# Designing a minibinder for an RNA 2',3'-cyclic phosphodiesterase

The target is RNA 2',3'-cyclic phosphodiesterase from Thioalkalivibrio.

Target sequence: MSQEIDRRRVFFALWPDDALRDRLARLSRELRANGRLVPVAHLHLTLAFAGVVPAPVVTRIATDANRLARPAIRLTLDRLGHFRRPRIAWVGPSDAPAELDALAQSLSGICRDAGVAMDDRPFRPHVTLRRFVTRMASGPIEPIAWVAPEMVLIESGRGGHPGPYRVLQRWRLA

Starting binder: NDEEDDFPFNFDAMYKKTFKALGLSEEAFEAFLKAAKEKGDDAGFKEVFGDDEEEVEKFLEAFYDRYF

Co-folded model of the target and the binder:
Amino acid sequence: MSQEIDRRRVFFALWPDDALRDRLARLSRELRANGRLVPVAHLHLTLAFAGVVPAPVVTRIATDANRLARPAIRLTLDRLGHFRRPRIAWVGPSDAPAELDALAQSLSGICRDAGVAMDDRPFRPHVTLRRFVTRMASGPIEPIAWVAPEMVLIESGRGGHPGPYRVLQRWRLA
Amino acid sequence: NDEEDDFPFNFDAMYKKTFKALGLSEEAFEAFLKAAKEKGDDAGFKEVFGDDEEEVEKFLEAFYDRYF
């Protein structure tokens, strides 16, 4: 292989533990919706999506994240939704804690400072449950408590090709 | 108002990148965008792919693989 720049597709996320993944997987299977289930191993809450970037940028954003204040985050997933354009069904908090919003903004800033073109849209936390969703019935859910002990940097593709999600680095939230 | 929640990414830009990744022309993306603004994404997909649901599924697979 040549010495060309290694480009990697990466994002920061809250990463559910196994028990929470099982609960989210059950919620996903029980939705009154069409579509395909997101694999249990891929369930996550995106904090900041950097996209396809050169490997030196990945190193920089990970290094800069070491310096962030990373407070404990506790949220309640209590709302189902349907983003019609991307055709996804999701669960998210009705009220996101200020610490979660602040963390997402800080990570977006780190990416932007490293030269990543970041969107200026408001942060809307959610966990995607199904893809290819064109029909979904609304309804109440039992709230799911999430005490998030860590955030992660995930690689979801390399060289422009998708792949299994890999945790590149973990940070404690406390 | 249950139509659509905000999403943190620019969908038009994300679709444009997916068109490029699949080798579809800029003209095809512009045709998609025009129809989608008037009558929604299904109309956009129909404008580009006609009734070929398999092509729409291939597009969405690439889109999800890139972004979700």

All structures and binding outcomes here are computed predictions, and none has been measured.

1. Binder Phe63, in the fourth helix, rests against target Pro86. Is changing phenylalanine 63 to methionine likely to reinforce the interaction? Yes, it is likely reinforced, and this becomes the running best. Met63 keeps the proline contact, and binder Pro8 now reaches target Arg124. A flexible hydrophobic chain may fit the proline more comfortably than a rigid ring.

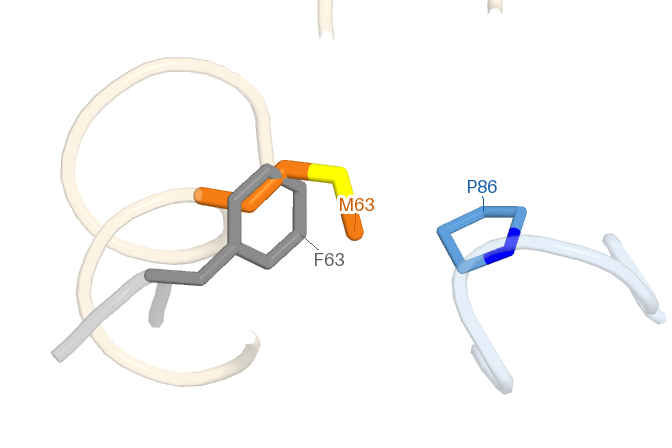
Phenylalanine 63 to methionine beside target Pro86, with the old side chain gray, the new one orange and target residues blue. Only one of the repeated predictions is pictured each time, with dashes for its possible hydrogen bonds; the description keeps to bonds found in a majority of the models.

2. Binder Arg66 lies against target Phe49, while Tyr67 grazes target Asp119 and Arg121. Is a variant with arginine 66 to histidine and tyrosine 67 to arginine predicted to bind worse than the running best? Yes, worse. His66 meets target Tyr165. Arg67 takes over Phe49 and forms a salt bridge with Asp119, but nearby Arg121 may repel it.

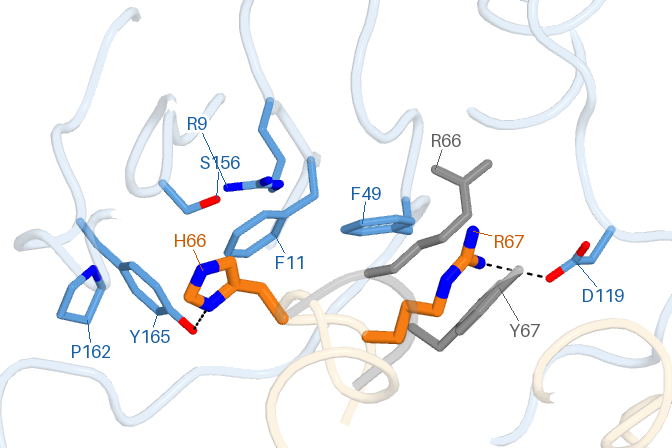
Arginine 66 to histidine and tyrosine 67 to arginine near target Phe49, Asp119 and Tyr165, with the old binder overlaid on the new pose.

3. Binder Asp2 has no steady contact, and Phe11 leans on target Arg85 and Pro86. Binder Tyr64 hydrogen bonds to the target backbone at Pro86, Arg87 and Phe132, and packs against Pro86, Ile88, Arg131 and Phe132. Do aspartate 2 to glutamate, phenylalanine 11 to glutamine and tyrosine 64 to leucine improve predicted binding? No, they make it far worse, and the binder cannot be placed reliably. Losing the tyrosine's ring and hydroxyl is a plausible cause, though Phe11 goes too.

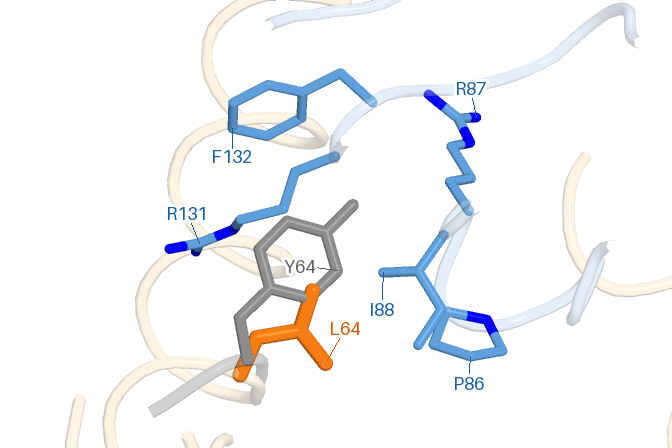
Tyrosine 64 to leucine among target Pro86, Arg87, Ile88, Arg131 and Phe132.

4. Binder Leu60 sits against target Arg87 and Phe132. What is the predicted consequence of leucine 60 to glycine? Greatly reduced binding. Gly60 only brushes Phe132, and binder Pro8 and Tyr15 lose contacts elsewhere. Glycine probably leaves a hydrophobic gap and may loosen the fourth helix.

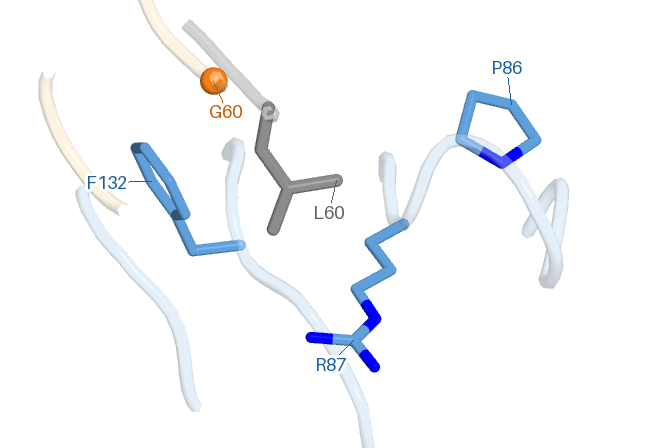
Leucine 60 to glycine near target Pro86, Arg87 and Phe132.

5. Binder Asp65 touches target Pro162. Is aspartate 65 to glutamate likely to strengthen the interaction? No, it is likely left about as is, and the running best stays. The longer acid forms a salt bridge with target Arg9, but competition from water may leave that pair worth little.

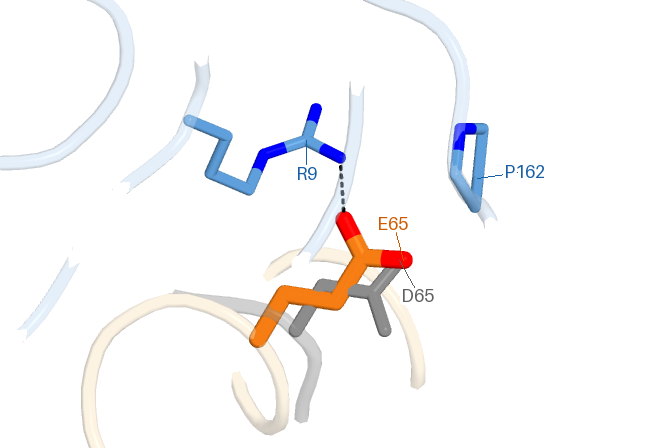
Aspartate 65 to glutamate near target Arg9 and Pro162.

6. Binder Asp41, in the third helix, forms a salt bridge with target Arg85, and Leu60 contacts target Arg87 and Phe132. Do aspartate 41 to arginine and leucine 60 to isoleucine give a worse predicted binder than the running best? Yes, far worse, with no dependable binding arrangement. The charge reversal probably repels Arg85, and isoleucine's branching may suit the helix poorly. Either could be responsible.

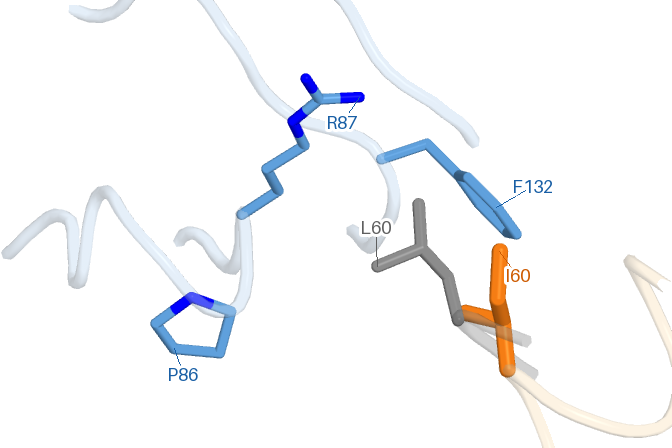
Leucine 60 to isoleucine near target Pro86, Arg87 and Phe132.

7. Binder Phe7 contacts target Phe83 and Arg124, and Tyr15 hydrogen bonds to target Arg85's backbone. The binder's terminal Phe68 nestles against target Phe83, Pro86 and Ile88, its backbone bonding to Thr128 and Arg131. Do phenylalanine 7 to tyrosine, tyrosine 15 to phenylalanine and phenylalanine 68 to leucine improve predicted binding? No, they are roughly neutral and are not kept. Tyr7 retains Arg124 and Phe15 rests on Arg85, while Leu68 only skims other target residues, including His44, Phe49 and Tyr165. Binder Phe11 picks up Phe83, perhaps compensating.

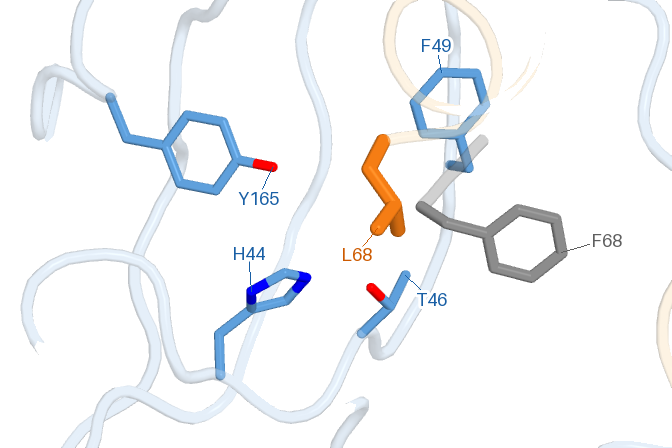
Phenylalanine 68 to leucine near target His44, Thr46, Phe49 and Tyr165, with the old binder overlaid on the new pose.

8. Binder Phe9 lies on target Arg121, Met14 has no steady partner, and Tyr67 grazes target Asp119 and Arg121. What do phenylalanine 9 to tyrosine, methionine 14 to glutamate and tyrosine 67 to threonine mean for predicted binding? It is reduced. Tyr9 stays on Arg121, which Thr67 only brushes. Glu14 pairs with Arg121 but approaches the like-charged Asp119, a possible cost. Binder Glu57 also loses its salt bridge with target Arg36.

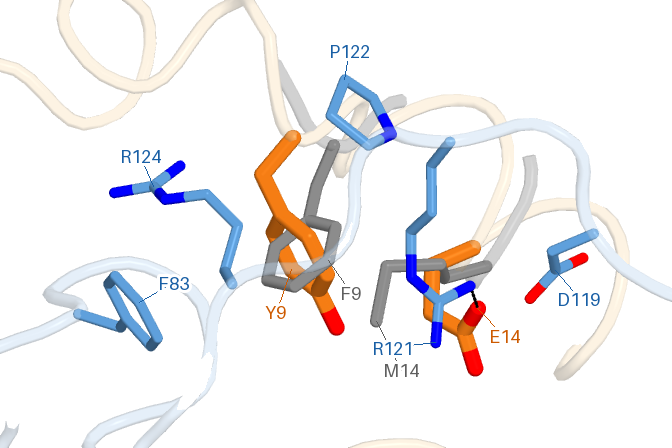
Phenylalanine 9 to tyrosine and methionine 14 to glutamate near target Asp119, Arg121 and Arg124.

9. Binder Phe7 touches target Phe83 and Arg124, Tyr15 bonds to target Arg85's backbone, and Asp65 meets target Pro162. Are phenylalanine 7 to leucine, tyrosine 15 to arginine and aspartate 65 to valine likely to reinforce the interaction? No, it is likely undermined. Leu7 packs against Phe83 and Pro86, Val65 keeps Pro162, and their backbones bond to target Arg121 and Arg9 respectively. Arg15, however, sits beside Arg85, so repulsion may contribute.

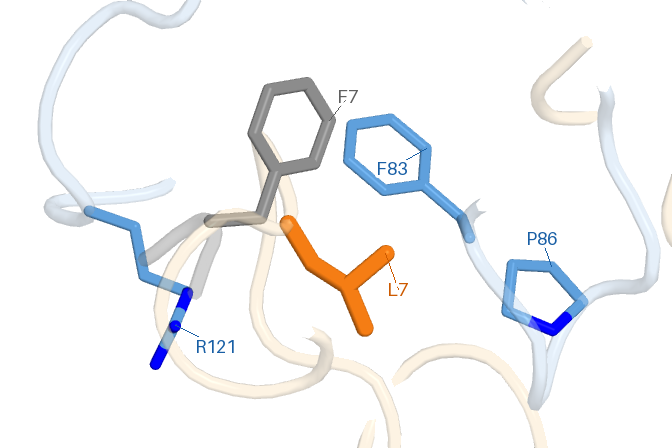
Phenylalanine 7 to leucine near target Phe83, Pro86 and Arg121, with the old binder overlaid on the new pose.

10. Binder Phe45, in the third helix, makes only glancing contact with target Arg87. Is the phenylalanine 45 to methionine variant expected to bind worse than the running best? Yes, worse. Met45 has no steady target contact. So small a change at the interface explains little, and the ring may instead support the binder's own fold.

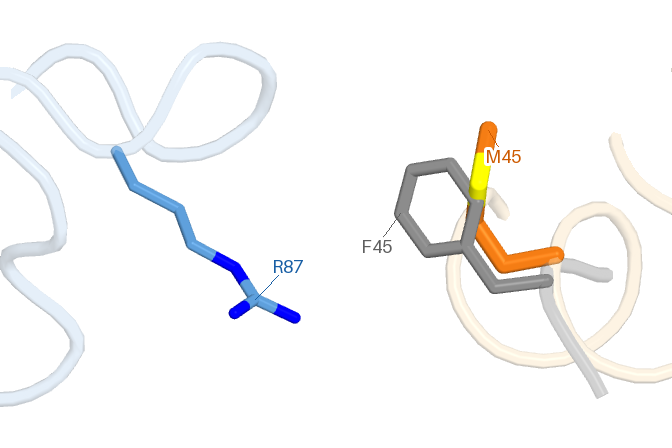
Phenylalanine 45 to methionine near target Arg87.

11. Binder Glu4 rests on target Trp90 and pairs with Arg79, while Phe68 occupies the target's Phe83, Pro86 and Ile88 patch. Do glutamate 4 to lysine and phenylalanine 68 to tyrosine improve predicted binding? No, they make it worse. Tyr68 keeps that packing and hydrogen bonds to target Arg121, but loses the backbone bond to Thr128. Lys4 finds no steady partner, so the lost salt bridge may also matter.

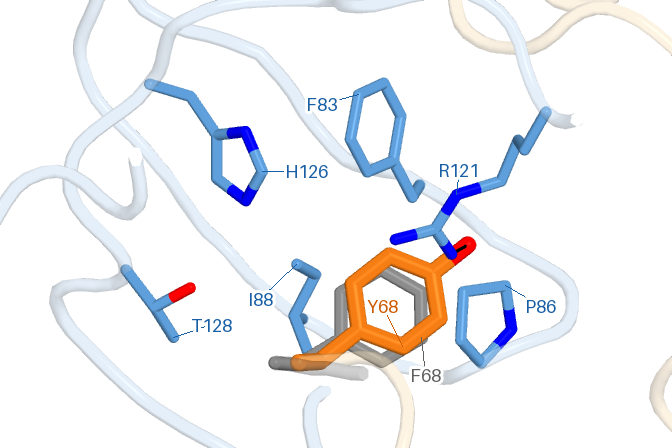
Phenylalanine 68 to tyrosine among target Phe83, Pro86, Ile88, Arg121 and Thr128.

12. Binder Asp5 pairs with target Arg79, Tyr64 packs and hydrogen bonds around target Pro86 and Phe132, and Arg66 lies on target Phe49. What is the predicted effect of aspartate 5 to glutamate, tyrosine 64 to leucine and arginine 66 to tyrosine? Greatly reduced binding, with no trustworthy placement. Leu64 is shared with trial 3, which points toward the missing tyrosine without isolating it.

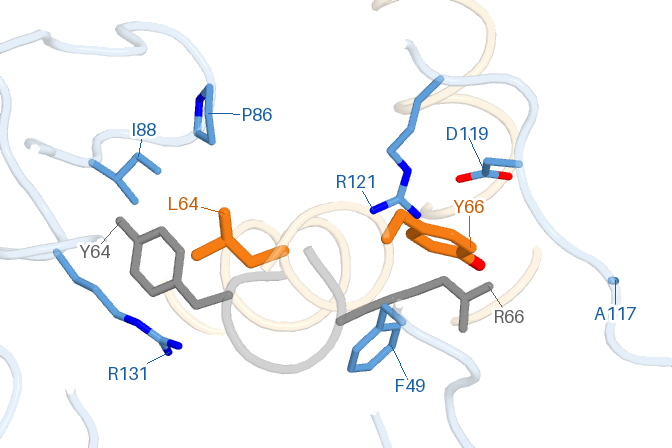
Tyrosine 64 to leucine and arginine 66 to tyrosine near target Phe49, Pro86, Ile88 and Arg131.

13. Binder Phe9, in the opening loop, rests on target Arg121. Is phenylalanine 9 to tyrosine alone likely to reinforce the interaction? Yes, it is likely reinforced, giving a new running best. Tyr9 keeps the same partner, while binder Asp6 gains a salt bridge with target Arg79 and Tyr15 packs against target Arg85. The hydroxyl makes no evident bond, so the benefit may come from the loop settling differently. Trial 8's decline therefore probably involved its other substitutions.

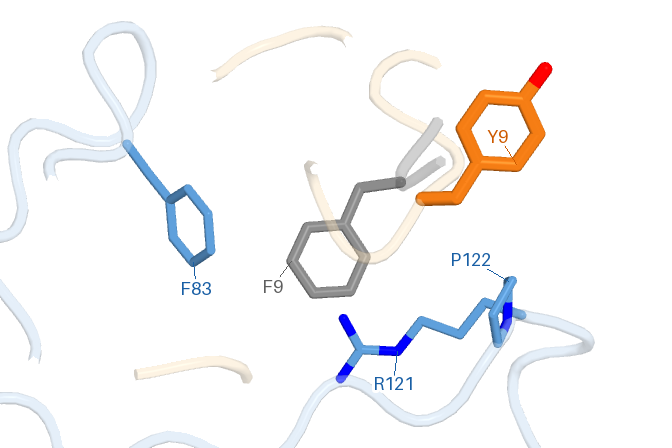
Phenylalanine 9 to tyrosine near target Phe83, Arg121 and Pro122.

14. Binder Glu3 touches target His82 and Phe83, Tyr64 bridges target Pro86 and Phe132, and Arg66 meets target Phe49. Is a variant with glutamate 3 to serine, tyrosine 64 to aspartate and arginine 66 to isoleucine predicted to bind worse than the running best? Yes, far worse, and its position on the target is uncertain. Aspartate, like leucine, probably cannot supply both the tyrosine's packing and its reach to the target backbone.

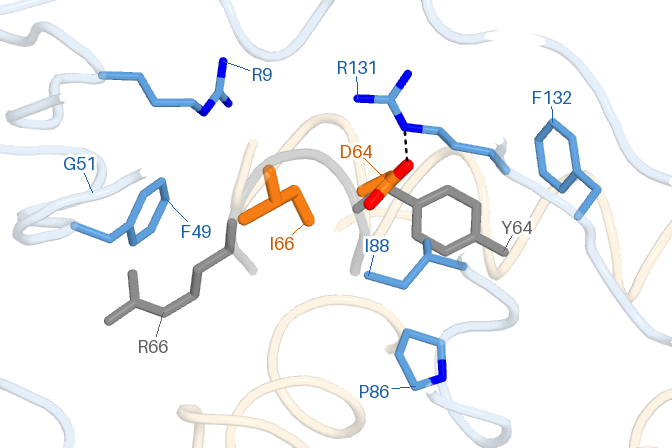
Tyrosine 64 to aspartate and arginine 66 to isoleucine near target Phe49, Pro86, Ile88 and Phe132.

15. Binder Glu4 now only brushes target Arg85, Met63 sits on target Pro86, and Phe68 packs against target Phe83, Pro86 and Ile88. Do glutamate 4 to isoleucine, methionine 63 to glutamine and phenylalanine 68 to glutamine improve predicted binding? No, they make it far worse, and the binder shifts. Ile4 finds target Phe83 and Arg84, but Gln63 loses contact and Gln68 moves to target Phe49, hydrogen bonding with Arg131 and Tyr165. Polar amides probably suit the greasy patch around Pro86 poorly.

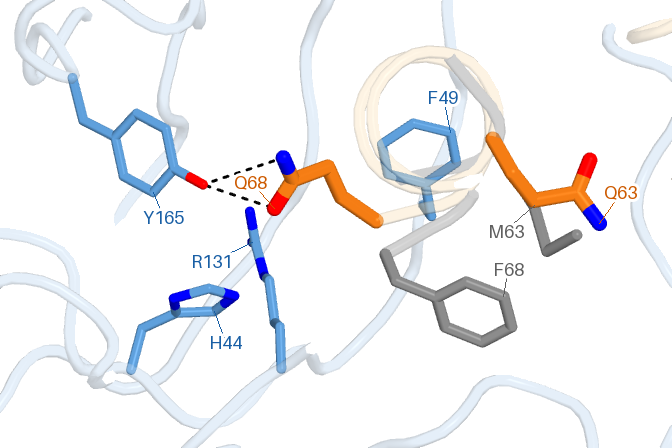
Phenylalanine 68 and methionine 63 to glutamine, with target His44, Phe49, Arg131 and Tyr165 and the old binder overlaid on the new pose.

16. Binder Asp65 now touches target Arg9 and bonds to it through the backbone, while Arg66 rests on target Phe49. What is the predicted consequence of aspartate 65 to alanine and arginine 66 to methionine? Enhanced binding, and both join the running best. Ala65 makes only light contacts, while Met66 packs against Arg9 and Phe49. Binder Phe7 and Asn10 gain backbone bonds to target Arg121 and Asp119 respectively. Methionine may preserve packing without a positive charge near Arg9, though neither substitution is tested alone.

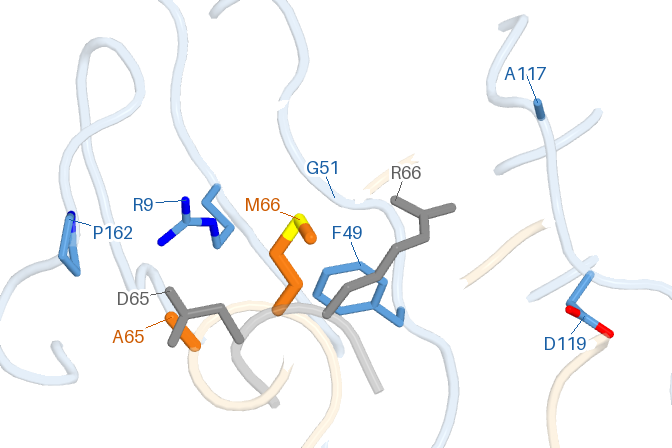
Aspartate 65 to alanine and arginine 66 to methionine near target Arg9, Phe49 and Pro162.

17. Binder Phe45 grazes target Arg87, Glu55 has no steady contact, and Glu57 leans on target Phe132. Are phenylalanine 45 to tyrosine, glutamate 55 to alanine and glutamate 57 to lysine likely to reinforce the interaction? Yes, it is likely reinforced, and all three enter the running best. The contacts are essentially unchanged and do not explain the gain. The substitutions may stabilize the binder's acid-rich fourth helix or its core.

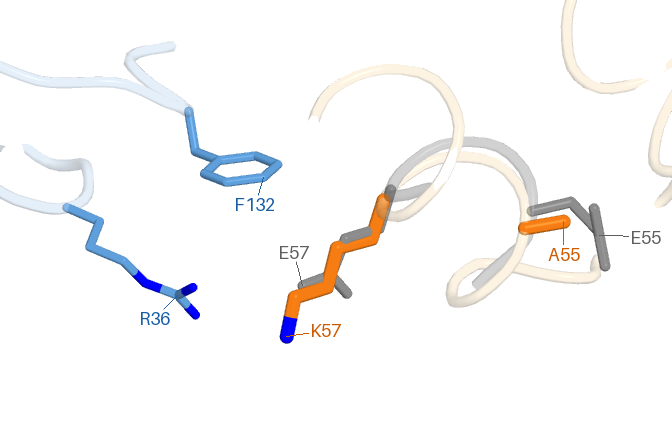
Glutamate 57 to lysine and glutamate 55 to alanine, with target Arg36 and Phe132.

18. Binder Glu3 lightly touches target His82 and Phe83, and Ala65 skims target Arg9 and Ser156. Do glutamate 3 to phenylalanine and alanine 65 to lysine give a worse predicted binder than the running best? Yes, far worse. Phe3 makes only faint contacts, Lys65 bonds to Arg9 through its backbone, and binder Phe68 loses target Phe83. A positive charge near Arg9 and a poorly buried ring are both possible costs.

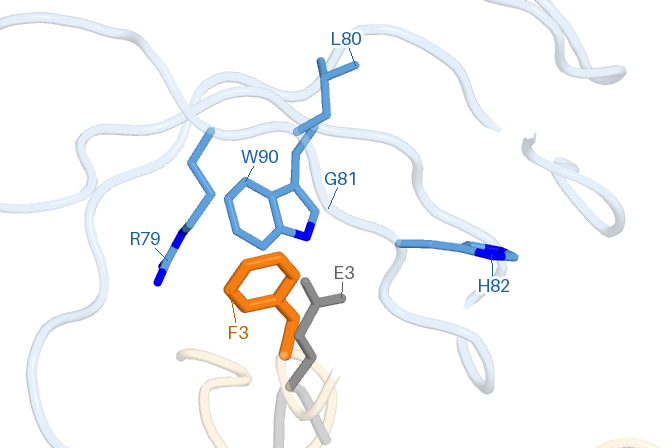
Glutamate 3 to phenylalanine near target Arg79, His82 and Trp90.

The best design overall comes from trial 17 and is predicted to bind far better than the start, with a confidently modelled interface. It carries Tyr9, Tyr45, Ala55, Lys57, Met63, Ala65 and Met66.

Final binder: NDEEDDFPYNFDAMYKKTFKALGLSEEAFEAFLKAAKEKGDDAGYKEVFGDDEEAVKKFLEAMYAMYF

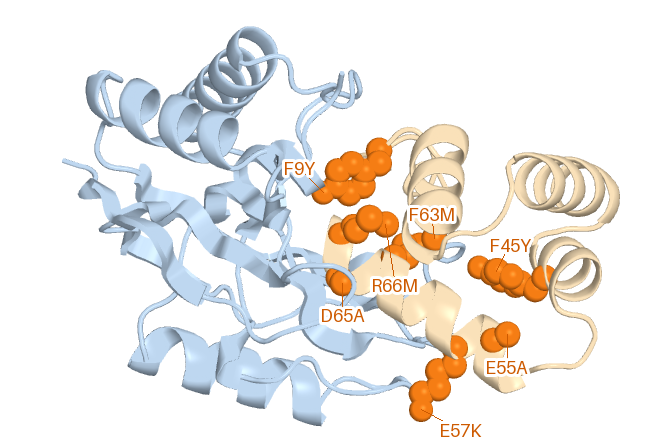
The final complex, with the target pale blue, the binder pale orange and side chains that differ from the start as orange spheres.

The predictions favor a binder whose fourth helix covers the target's Pro86, Ile88 and Phe132. Binder position 64 appears to need tyrosine for both packing and hydrogen bonds to the target backbone, although it was only replaced alongside other changes. Leucine is favored at 60 and methionine at 63. Methionine at 66, against target Arg9 and Phe49, does well with a small alanine at 65. Position 68 seems to prefer a hydrophobic side chain, with phenylalanine retained and leucine tolerated in one combination.

In the binder's opening loop, the predictions favor tyrosine at 9, with Phe7 and Pro8 covering target Phe83. An aromatic ring is favored at 45 despite its slight contact. In the final model, binder Asp41, Asp42, Glu61 and Asp6 pair with target Arg85, Arg87, Arg36 and Arg124 respectively, though trial 5 suggests that an extra salt bridge need not help.

The predictions argue against glycine at 60 and, less directly, against polar replacements at 63 and 68. They also disfavor new positive charges facing the target's arginines: variants with one at binder position 4, 15, 41, 65 or 67 all fare worse, always in combination with other substitutions. Lys57 in the best design shows that this caution depends on location.